Target, an Lrp/AsnC family transcriptional regulator from a Nitrososphaerota archaeon (possibly a single domain): MKAYVLMQVEPTKIEEVAEKIRGRGAGGGKCSSVDIVTGPYDIVCLCEGPDLKAISTCVLKCCCVAGVQRTTTCPVM

Starting antibody Fv: VH: EVQLVESGGGLVQPGGSLRLSCAASGFTFSNYYIHWVRQAPGKGLEWVARILPSSGRIRYADSVKGRFTISADTSKNTAYLQMNSLRAEDTAVYYCAKGKYEDSPHDIDVWGQGTLVTVSS VL: DIQMTQSPSSLSASVGDRVTITCRASQDDDDDGSANLAWYQQKPGKAPKLLIYWADTLESGVPSRFSGSGSGTDFTLTISSLQPEDFATYYCQQDYDLTITFGQGTKVEIK

Here is the predicted structure of the unmutated complex.
């Protein structure tokens, strides 16, 4: 199961946050791809896990680091 | 098979310089962090530096900043640790090691055999 | 810098004993550190071997008698039934601020 996590990050911390979350995992979920992007968001993370609970746990423990202002989790249909 | 082979260790005087090499095989070298981790005789592990060869992203431990330089040559699948202004406390076995996942700086899954650096008068 | 303190520094145990090693981070840097926490085993003259990553996930090929737990600043490695090959030094490792820090190690010796 996959979800894209769209992240808004403090401008001065974008690269630090991207480096910190790459390859993090928790509760059966993992951040398998992390890209710095242009547009209304700063980082797009691909989270993978066995179910939505695992993905939600990883978003909270893997992606919610200092400098992150907002996350929007978009499960893949 | 994933392999990392360190070389270049030896005896050097304080204030001297030494360059370590880490030859890698069995994985896509440019996509994984390469770490240097050292262990003084009878002591614990101390992380020294890491590099992601594809991006050139580097970090150093505070104890070696300004004295050590990590680099990578993707055409040779080899990472390097240039050690300058060596001190007695730099005496250790130096391991190179591979990150577990692509682009991930965190977990280390494969270690080389280590190379001994001795800094002594 | 975040320091990792292991307890105990050494222990003596018999084959079949349950062994517990703890690792404490000096601070919780607004992150749940469990996502970065790893445990390594090292035998004399050998390179370290990864046992557990993400605090509780067993590395492939590692026996199920090893387990990890914990969150925040306090983490535990447990060996449920100590075997002769488990006599080694164990290290925790964390990357709270993108600077990797190892605990000082716990030596497990045969009684």
């Amino acid at each position: 199961m996959k979800a894209y996590v769209l992240m808004q990050v403090e401008p001065t911390k974008i690269e630090e946050v991207a480096e910190k979350i790459r390859g993090r995992g928790a509760g059966g979920g993992k951040c398998s791809s992390v890209d710095i992007v242009t547009g209304p968001y700063d980082i797009v993370c691909l989270c993978e896990g066995p179910d939505l609970k695992a993905i939600s746990t990883c978003v909270l423990k893997c992606c919610c680091v200092a400098g992150v202002q907002r996350t929007t989790t978009c499960p893949v249909m | 098979e994933v392999q990392l082979v360190e070389s270049g260790g030896g005896l050097v005087q304080p204030g001297g310089s030494l360059r370590l090499s880490c030859a890698a095989s069995g994985f896509t070298f440019s996509n994984y962090y390469i770490h240097w981790v050292r262990q003084a005789p009878g002591k614990g592990l101390e992380w020294v530096a890491r590099i992601l060869p594809s991006s050139g992203r580097i970090r150093y431990a505070d104890s070696v900043k300004g004295r050590f330089t990590i680099s990578a040559d993707t055409s040779k699948n080899t990472a390097y640790l240039q050690m300058n202004s060596l001190r007695a406390e730099d005496t250790a076995v130096y391991y190179c090691a591979k990150g577990k996942y692509e682009d991930s700086p965190h977990d280390i899954d494969v270690w080389g055999q280590g190379t001994l650096v001795t800094v002594s008068s | 810098d975040i320091q990792m303190t292991q307890s105990p520094s050494s222990l003596s145990a018999s084959v079949g004993d349950r062994v517990t090693i703890t690792c404490r981070a000096s601070q919780d840097d607004d992150d749940d550190g469990s996502a970065n926490l790893a445990w390594y085993q090292q035998k004399p003259g050998k390179a370290p071997k990864l046992l557990i990553y993400w605090a509780d996930t067993l590395e492939s090929g590692v026996p199920s008698r090893f387990s990890g737990s914990g969150s925040g600043t306090d983490f535990t490695l447990t060996i449920s039934s100590l075997q002769p090959e488990d006599f080694a030094t164990y290290y925790c490792q964390q990357d709270y601020d993108l600077t990797i820090t190892f605990g000082q190690g716990t030596k497990v010796e045969i009684k």

The site comprised a helical stretch from Glu15 to Ile21, the Arg22–Ala26 loop, Lys30 on a strand, and a helix and loop spanning Leu60 to Ala66. Binder residues carry H: (heavy) or L: (light), target residues have no prefix, and numbering is sequential along each chain. All structures and binding effects came from computation, not measurement. Each design was made from, and compared with, the best so far, termed the template.

Following the edits L:Ala35 to Val, L:Asn36 to Phe and L:Leu98 to Glu, the complex showed greatly impaired predicted binding. In the template, L:Ala35 and L:Asn36 of CDR-L1 had met Arg24 through packing and a hydrogen bond, respectively, while L:Leu98 of CDR-L3 lay against Glu19 and Lys20. The design could not be placed reliably. Crowding at Arg24 or repulsion from Glu19 may have contributed.

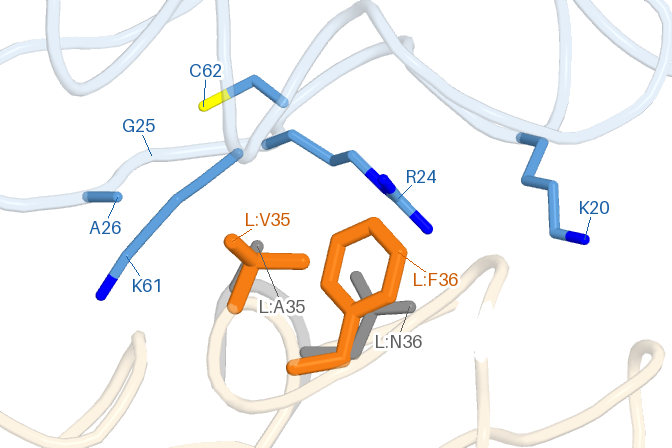
L:Ala35 to Val and L:Asn36 to Phe near Arg24, with old side chains gray, new ones orange and target residues blue. Dashes in these pictures mark polar contacts in a single prediction; the text counts only contacts that most of the models share.

With H:Arg59 to Thr and L:Asp32 to Asn, the binder was expected to bind less tightly. Each edit removed a salt bridge, from CDR-H2 to Glu19 and from CDR-L1 to Lys61, respectively. The neutral L:Asn32 only grazed Arg24 and Lys61, and the H:Arg50–Glu19 bridge and L:Asn36–Arg24 hydrogen bond also disappeared.

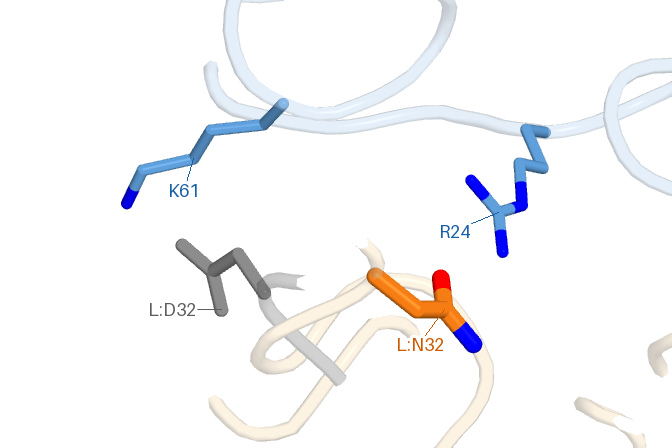
L:Asp32 to Asn, with Arg24 and Lys61.

The combination of H:Tyr101 to Asp, H:Asp103 to Asn and L:Asp32 to Trp was predicted to be detrimental to binding. In CDR-H3, H:Asp101 exchanged packing for a salt bridge with Lys30, and position 103 stayed marginal to Arg22. L:Trp32 rested on Arg24 but gave up the backbone hydrogen bond to it and the contacts with Lys61, losses that may have outweighed the new bridge.

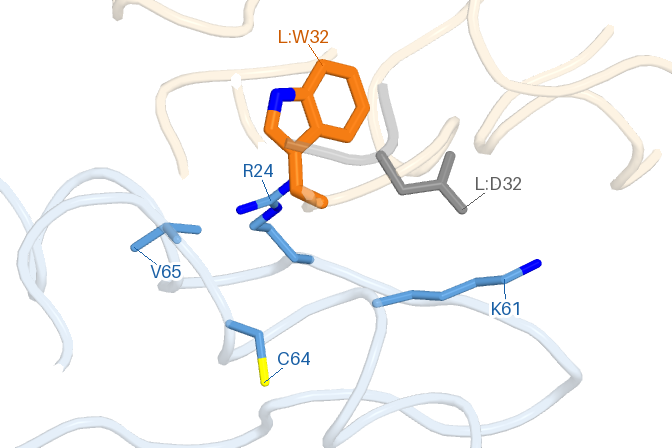
L:Asp32 to Trp, with Arg24, Lys61, Cys64 and Val65.

The binder with H:Tyr33 to Lys was a much weaker predicted hit than the template. This CDR-H1 tyrosine had only brushed Glu19, yet no dependable complex emerged, although lysine complements glutamate in charge. So light a contact did not explain the result; the ring may have supported the surrounding loops.

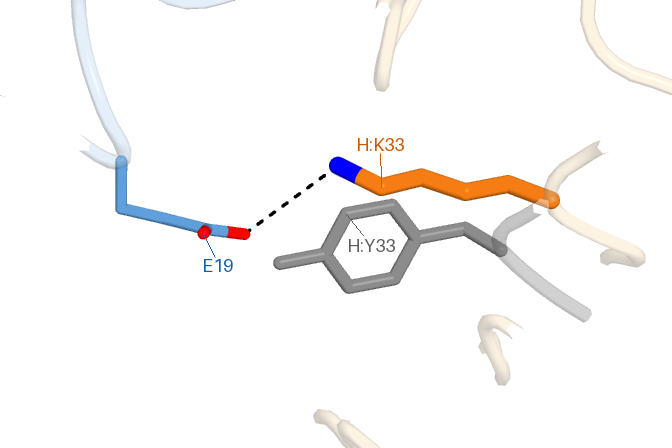
H:Tyr33 to Lys, with Glu19.

The variant combining H:Arg57 to Lys and H:Tyr101 to Phe was predicted to bind more strongly, and it became the template. H:Lys57 in CDR-H2 remained near the like-charged Arg22, while the Glu19 salt bridges from H:57, H:Arg50 and H:Arg59 were lost. H:Phe101 left Lys30 and skimmed Gly23, and L:Asn36 gained packing against Arg24. These contacts did not readily explain the gain, but suggested that the Glu19 bridges were dispensable.

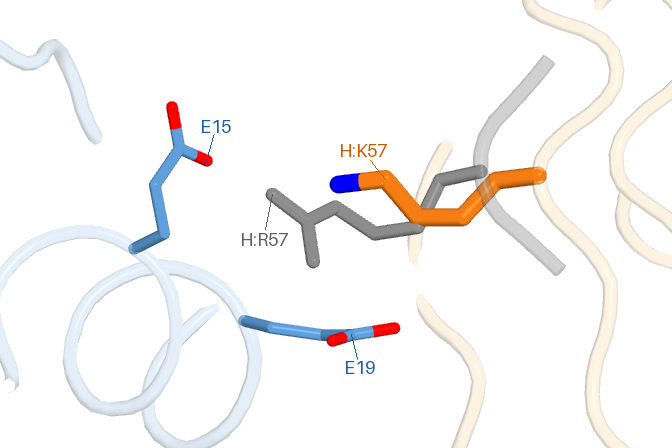
H:Arg57 to Lys, with Glu15 and Glu19.

Together, H:Phe101 to Tyr, H:Asp103 to Asn and H:His106 to Arg produced far looser modelled binding. H:His106 in CDR-H3 had hydrogen-bonded to the backbones of Lys20 and Arg22. Arginine kept only the Lys20 bond and brought positive charge against Arg24, which lost its hydrogen bond from L:Asn36. This plausibly outweighed new packing by H:Tyr101 on Gly23 and H:Asn103 on Arg22.

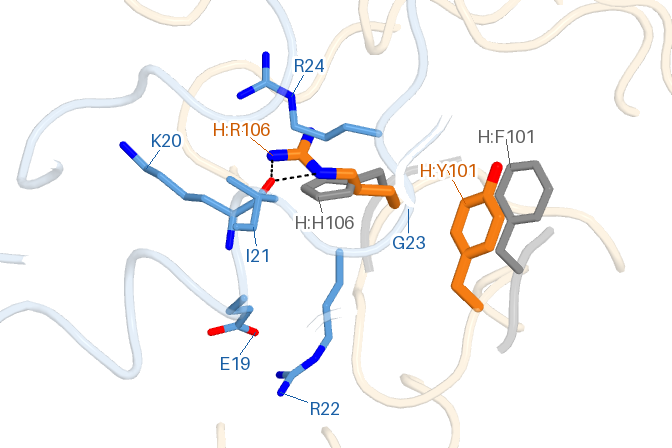
H:His106 to Arg and H:Phe101 to Tyr, with target residues Glu19 to Arg24.

After H:Tyr33 to Arg and L:Trp54 to Gly, predicted binding was severely impaired. In this template H:Tyr33 had hydrogen-bonded to Glu19, while L:Trp54 of CDR-L2 had bonded to the Gly23 backbone and covered Arg24, Gly25 and Lys30. Without these aromatic side chains no credible pose was found, and either loss could have been responsible.

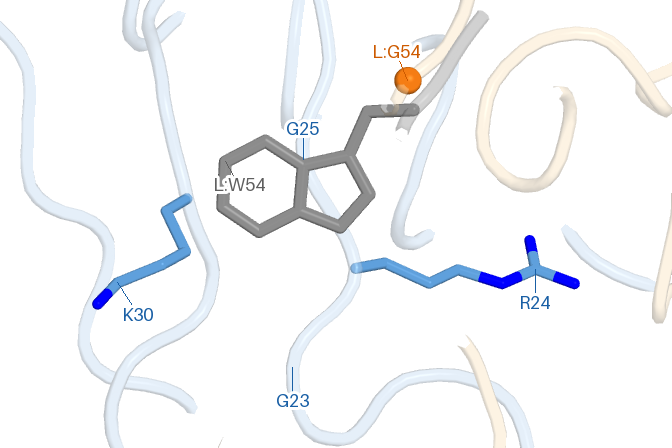
L:Trp54 to Gly, with Gly23, Arg24, Gly25 and Lys30.

With L:Asp31 to Asn and L:Asp32 to Lys, the binder was expected to bind about as tightly, and the template was retained. L:31 lost its hydrogen bond to the Ala66 backbone. L:Lys32 abandoned Arg24 and Lys61, instead bonding to the Cys64 backbone and lying against Cys64 and Val65. These uncharged partners apparently compensated for the lost contacts.

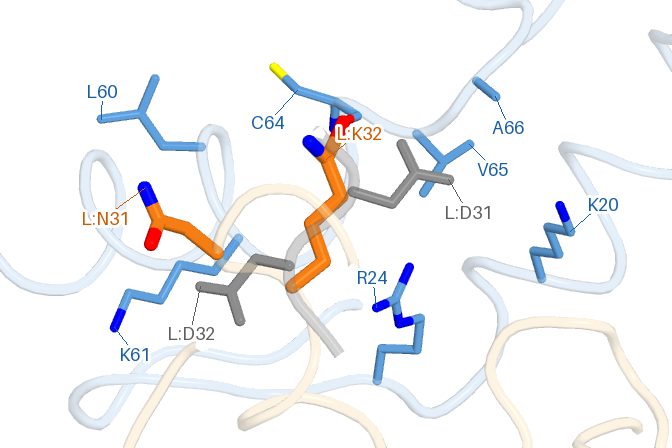
L:Asp31 to Asn and L:Asp32 to Lys, with Arg24, Lys61 and Cys64 to Ala66.

The edit L:Asn36 to Thr was computed to be beneficial for binding and was carried forward. Asparagine had both hydrogen-bonded to and packed against Arg24, whereas threonine kept only the packing. The compact, branched side chain may have fitted the arginine better or steadied CDR-L1.

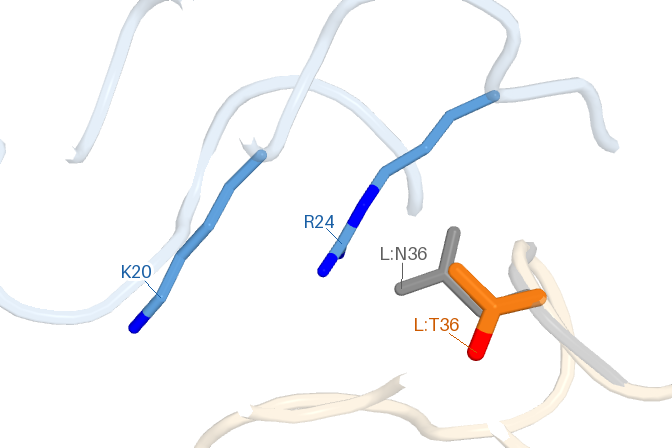
L:Asn36 to Thr, with Lys20 and Arg24.

The binder with L:Asp97 to Asn was predicted to be a comparable hit, so the template stood. In CDR-L3, a glancing contact with Lys20 became a hydrogen bond, and H:Pro105 settled against Glu19. Losing a negative charge near the lysine may have offset these gains.

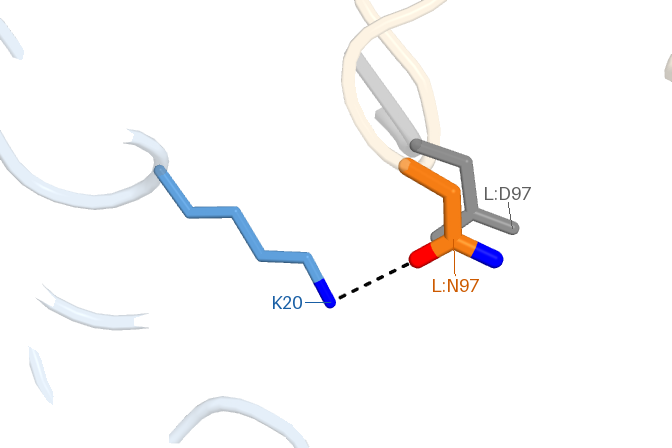
L:Asp97 to Asn, with Lys20.

The variant with H:Arg50 to Tyr and L:Asp31 to Leu was predicted to bind less strongly. H:Arg50 had been peripheral to Glu19, but L:Asp31 had packed against Val65 and hydrogen-bonded to the Ala66 backbone, a bond unavailable to a leucine side chain. Neither replacement held a persistent contact, and H:His106 stopped packing on Lys20.

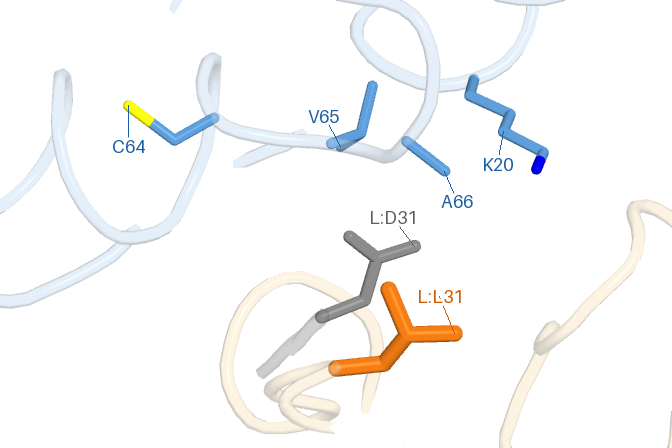
L:Asp31 to Leu, with Lys20 and Cys64 to Ala66.

Compared with the template, L:Trp54 to Leu produced much looser predicted binding. No reliable pose remained. Like glycine, leucine lacks the indole NH and broad, flat face, which presumably let tryptophan bond to Gly23 while spanning Arg24, Gly25 and Lys30.

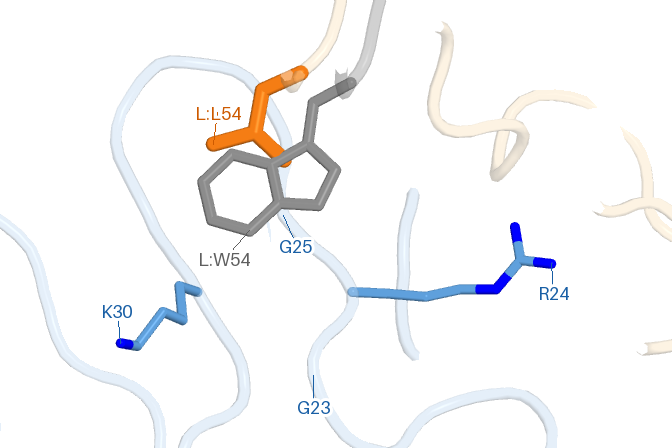
L:Trp54 to Leu, with Gly23, Arg24, Gly25 and Lys30.

Following H:Lys57 to Leu, the complex showed essentially unchanged predicted binding, and the edit was not kept. Leucine removed the positive charge near Arg22 but found no lasting partner, suggesting that this position contributed little in this template.

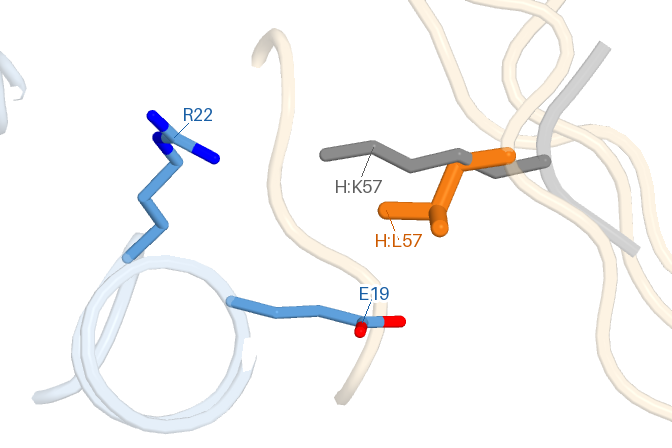
H:Lys57 to Leu, with Glu19 and Arg22.

With H:Phe101 to Asn, L:Asp32 to Ile and L:Leu98 to Asn, the binder was expected to bind far less tightly. H:101 stayed at the fringe of Gly23. L:Ile32 traded the Lys61 salt bridge and packing for contact with Val65, which L:Asp31 ceased to pack against. L:Asn98 scarcely reached Glu19 and Lys20, whose aliphatic stems had probably suited leucine. New H:Pro105 packing on Glu19 did not compensate.

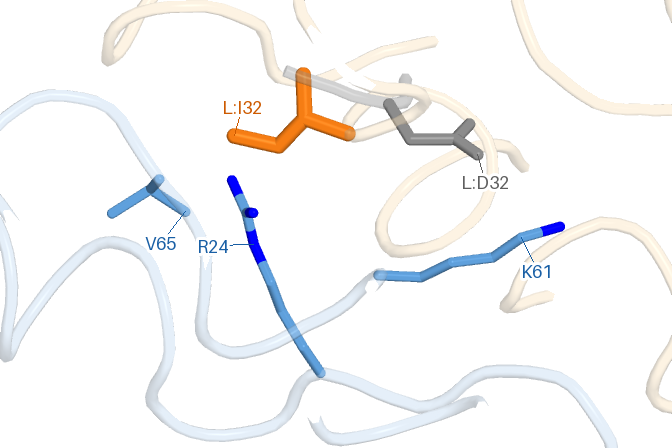
L:Asp32 to Ile, with Arg24, Lys61 and Val65.

The set of H:Asp107 to Asn, L:Asp31 to Gly and L:Asp97 to Asn was predicted to be beneficial for binding and gave a new template. H:107 lost a faint contact with Gly23, L:Asn97 hydrogen-bonded to Lys20, and H:Ser104 packed against Arg22. L:Gly31 replaced contacts to Val65 and Ala66 with a main-chain hydrogen bond to Cys64. L:Asp32 lost its Lys61 bridge, but L:Asp29 and L:Asp30 formed bridges to Arg24 and Lys20, respectively. Glycine may have let CDR-L1 rearrange, although its effect was not isolated; L:Asn97 alone had been neutral.

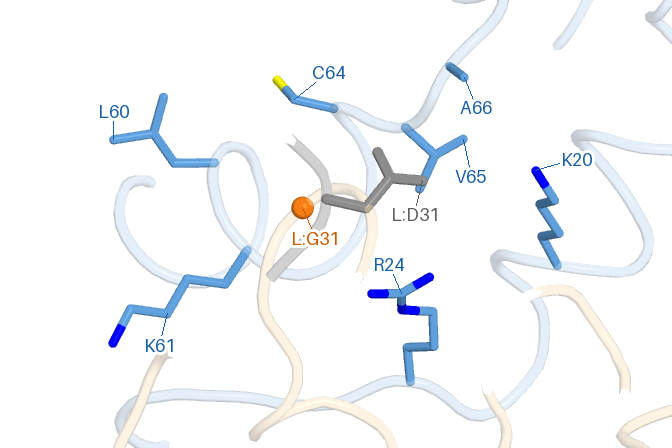
L:Asp31 to Gly, with Lys20, Arg24, Lys61 and Cys64 to Ala66.

The binder with L:Asp32 to Gly and L:Asn97 to Val was a far weaker predicted hit. L:Asp32 had held Lys61 through packing and a main-chain hydrogen bond, whereas glycine merely grazed Arg24. Valine could not hydrogen-bond to Lys20, and H:Ser104 lost its packing on Arg22. Consecutive glycines may also have left CDR-L1 too flexible.

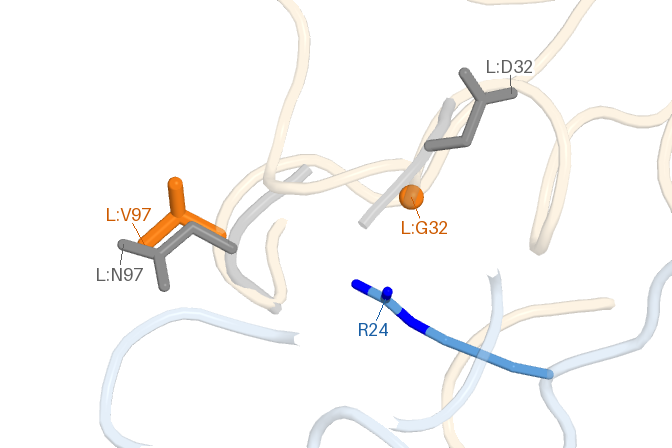
L:Asp32 to Gly and L:Asn97 to Val, with Arg24 and the old binder superposed on the new pose.

The best design overall carried H:Arg57 to Lys, H:Tyr101 to Phe, H:Asp107 to Asn, L:Asp31 to Gly, L:Asn36 to Thr and L:Asp97 to Asn. It was predicted to bind far better than the start, with a confidently modelled interface.

Final Fv: VH: EVQLVESGGGLVQPGGSLRLSCAASGFTFSNYYIHWVRQAPGKGLEWVARILPSSGKIRYADSVKGRFTISADTSKNTAYLQMNSLRAEDTAVYYCAKGKFEDSPHNIDVWGQGTLVTVSS VL: DIQMTQSPSSLSASVGDRVTITCRASQDDDGDGSATLAWYQQKPGKAPKLLIYWADTLESGVPSRFSGSGSGTDFTLTISSLQPEDFATYYCQQDYNLTITFGQGTKVEIK

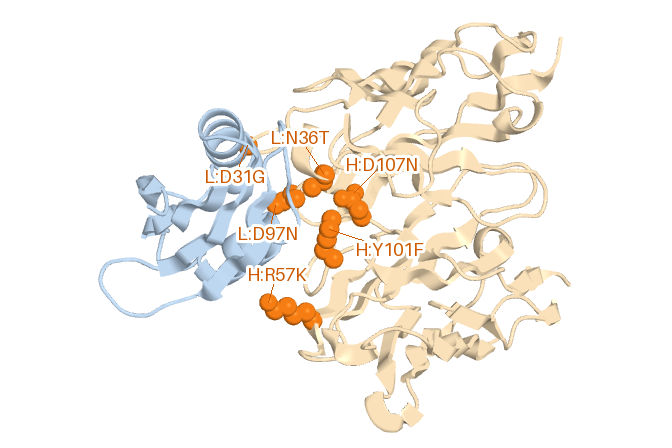
The final complex, with the target pale blue, the binder pale orange and side chains that differ from the start as orange spheres.

Overall, the predictions favored a binder gripping Glu19 through Gly25, with tryptophan at L:54 over the loop and compact residues at L:35 and L:36 against Arg24. The preferred model used H:Ser104 and H:His106 for backbone hydrogen bonds, H:Tyr33 to bond with Glu19, and L:Leu98 to pack on Glu19 and Lys20. In CDR-L1, it paired acidic L:29 and L:30 with Arg24 and Lys20, and placed glycine at L:31 and aspartate at L:32 against Cys64 and Lys61. A polar residue at L:97 suited Lys20, while H:57 tolerated lysine or leucine. The clearest edits to avoid were shrinking L:Trp54 and making H:33 basic. Arginine at H:106, polar residues at L:98, and hydrophobic residues or glycine at L:32 were also disfavored, though only tested alongside other edits.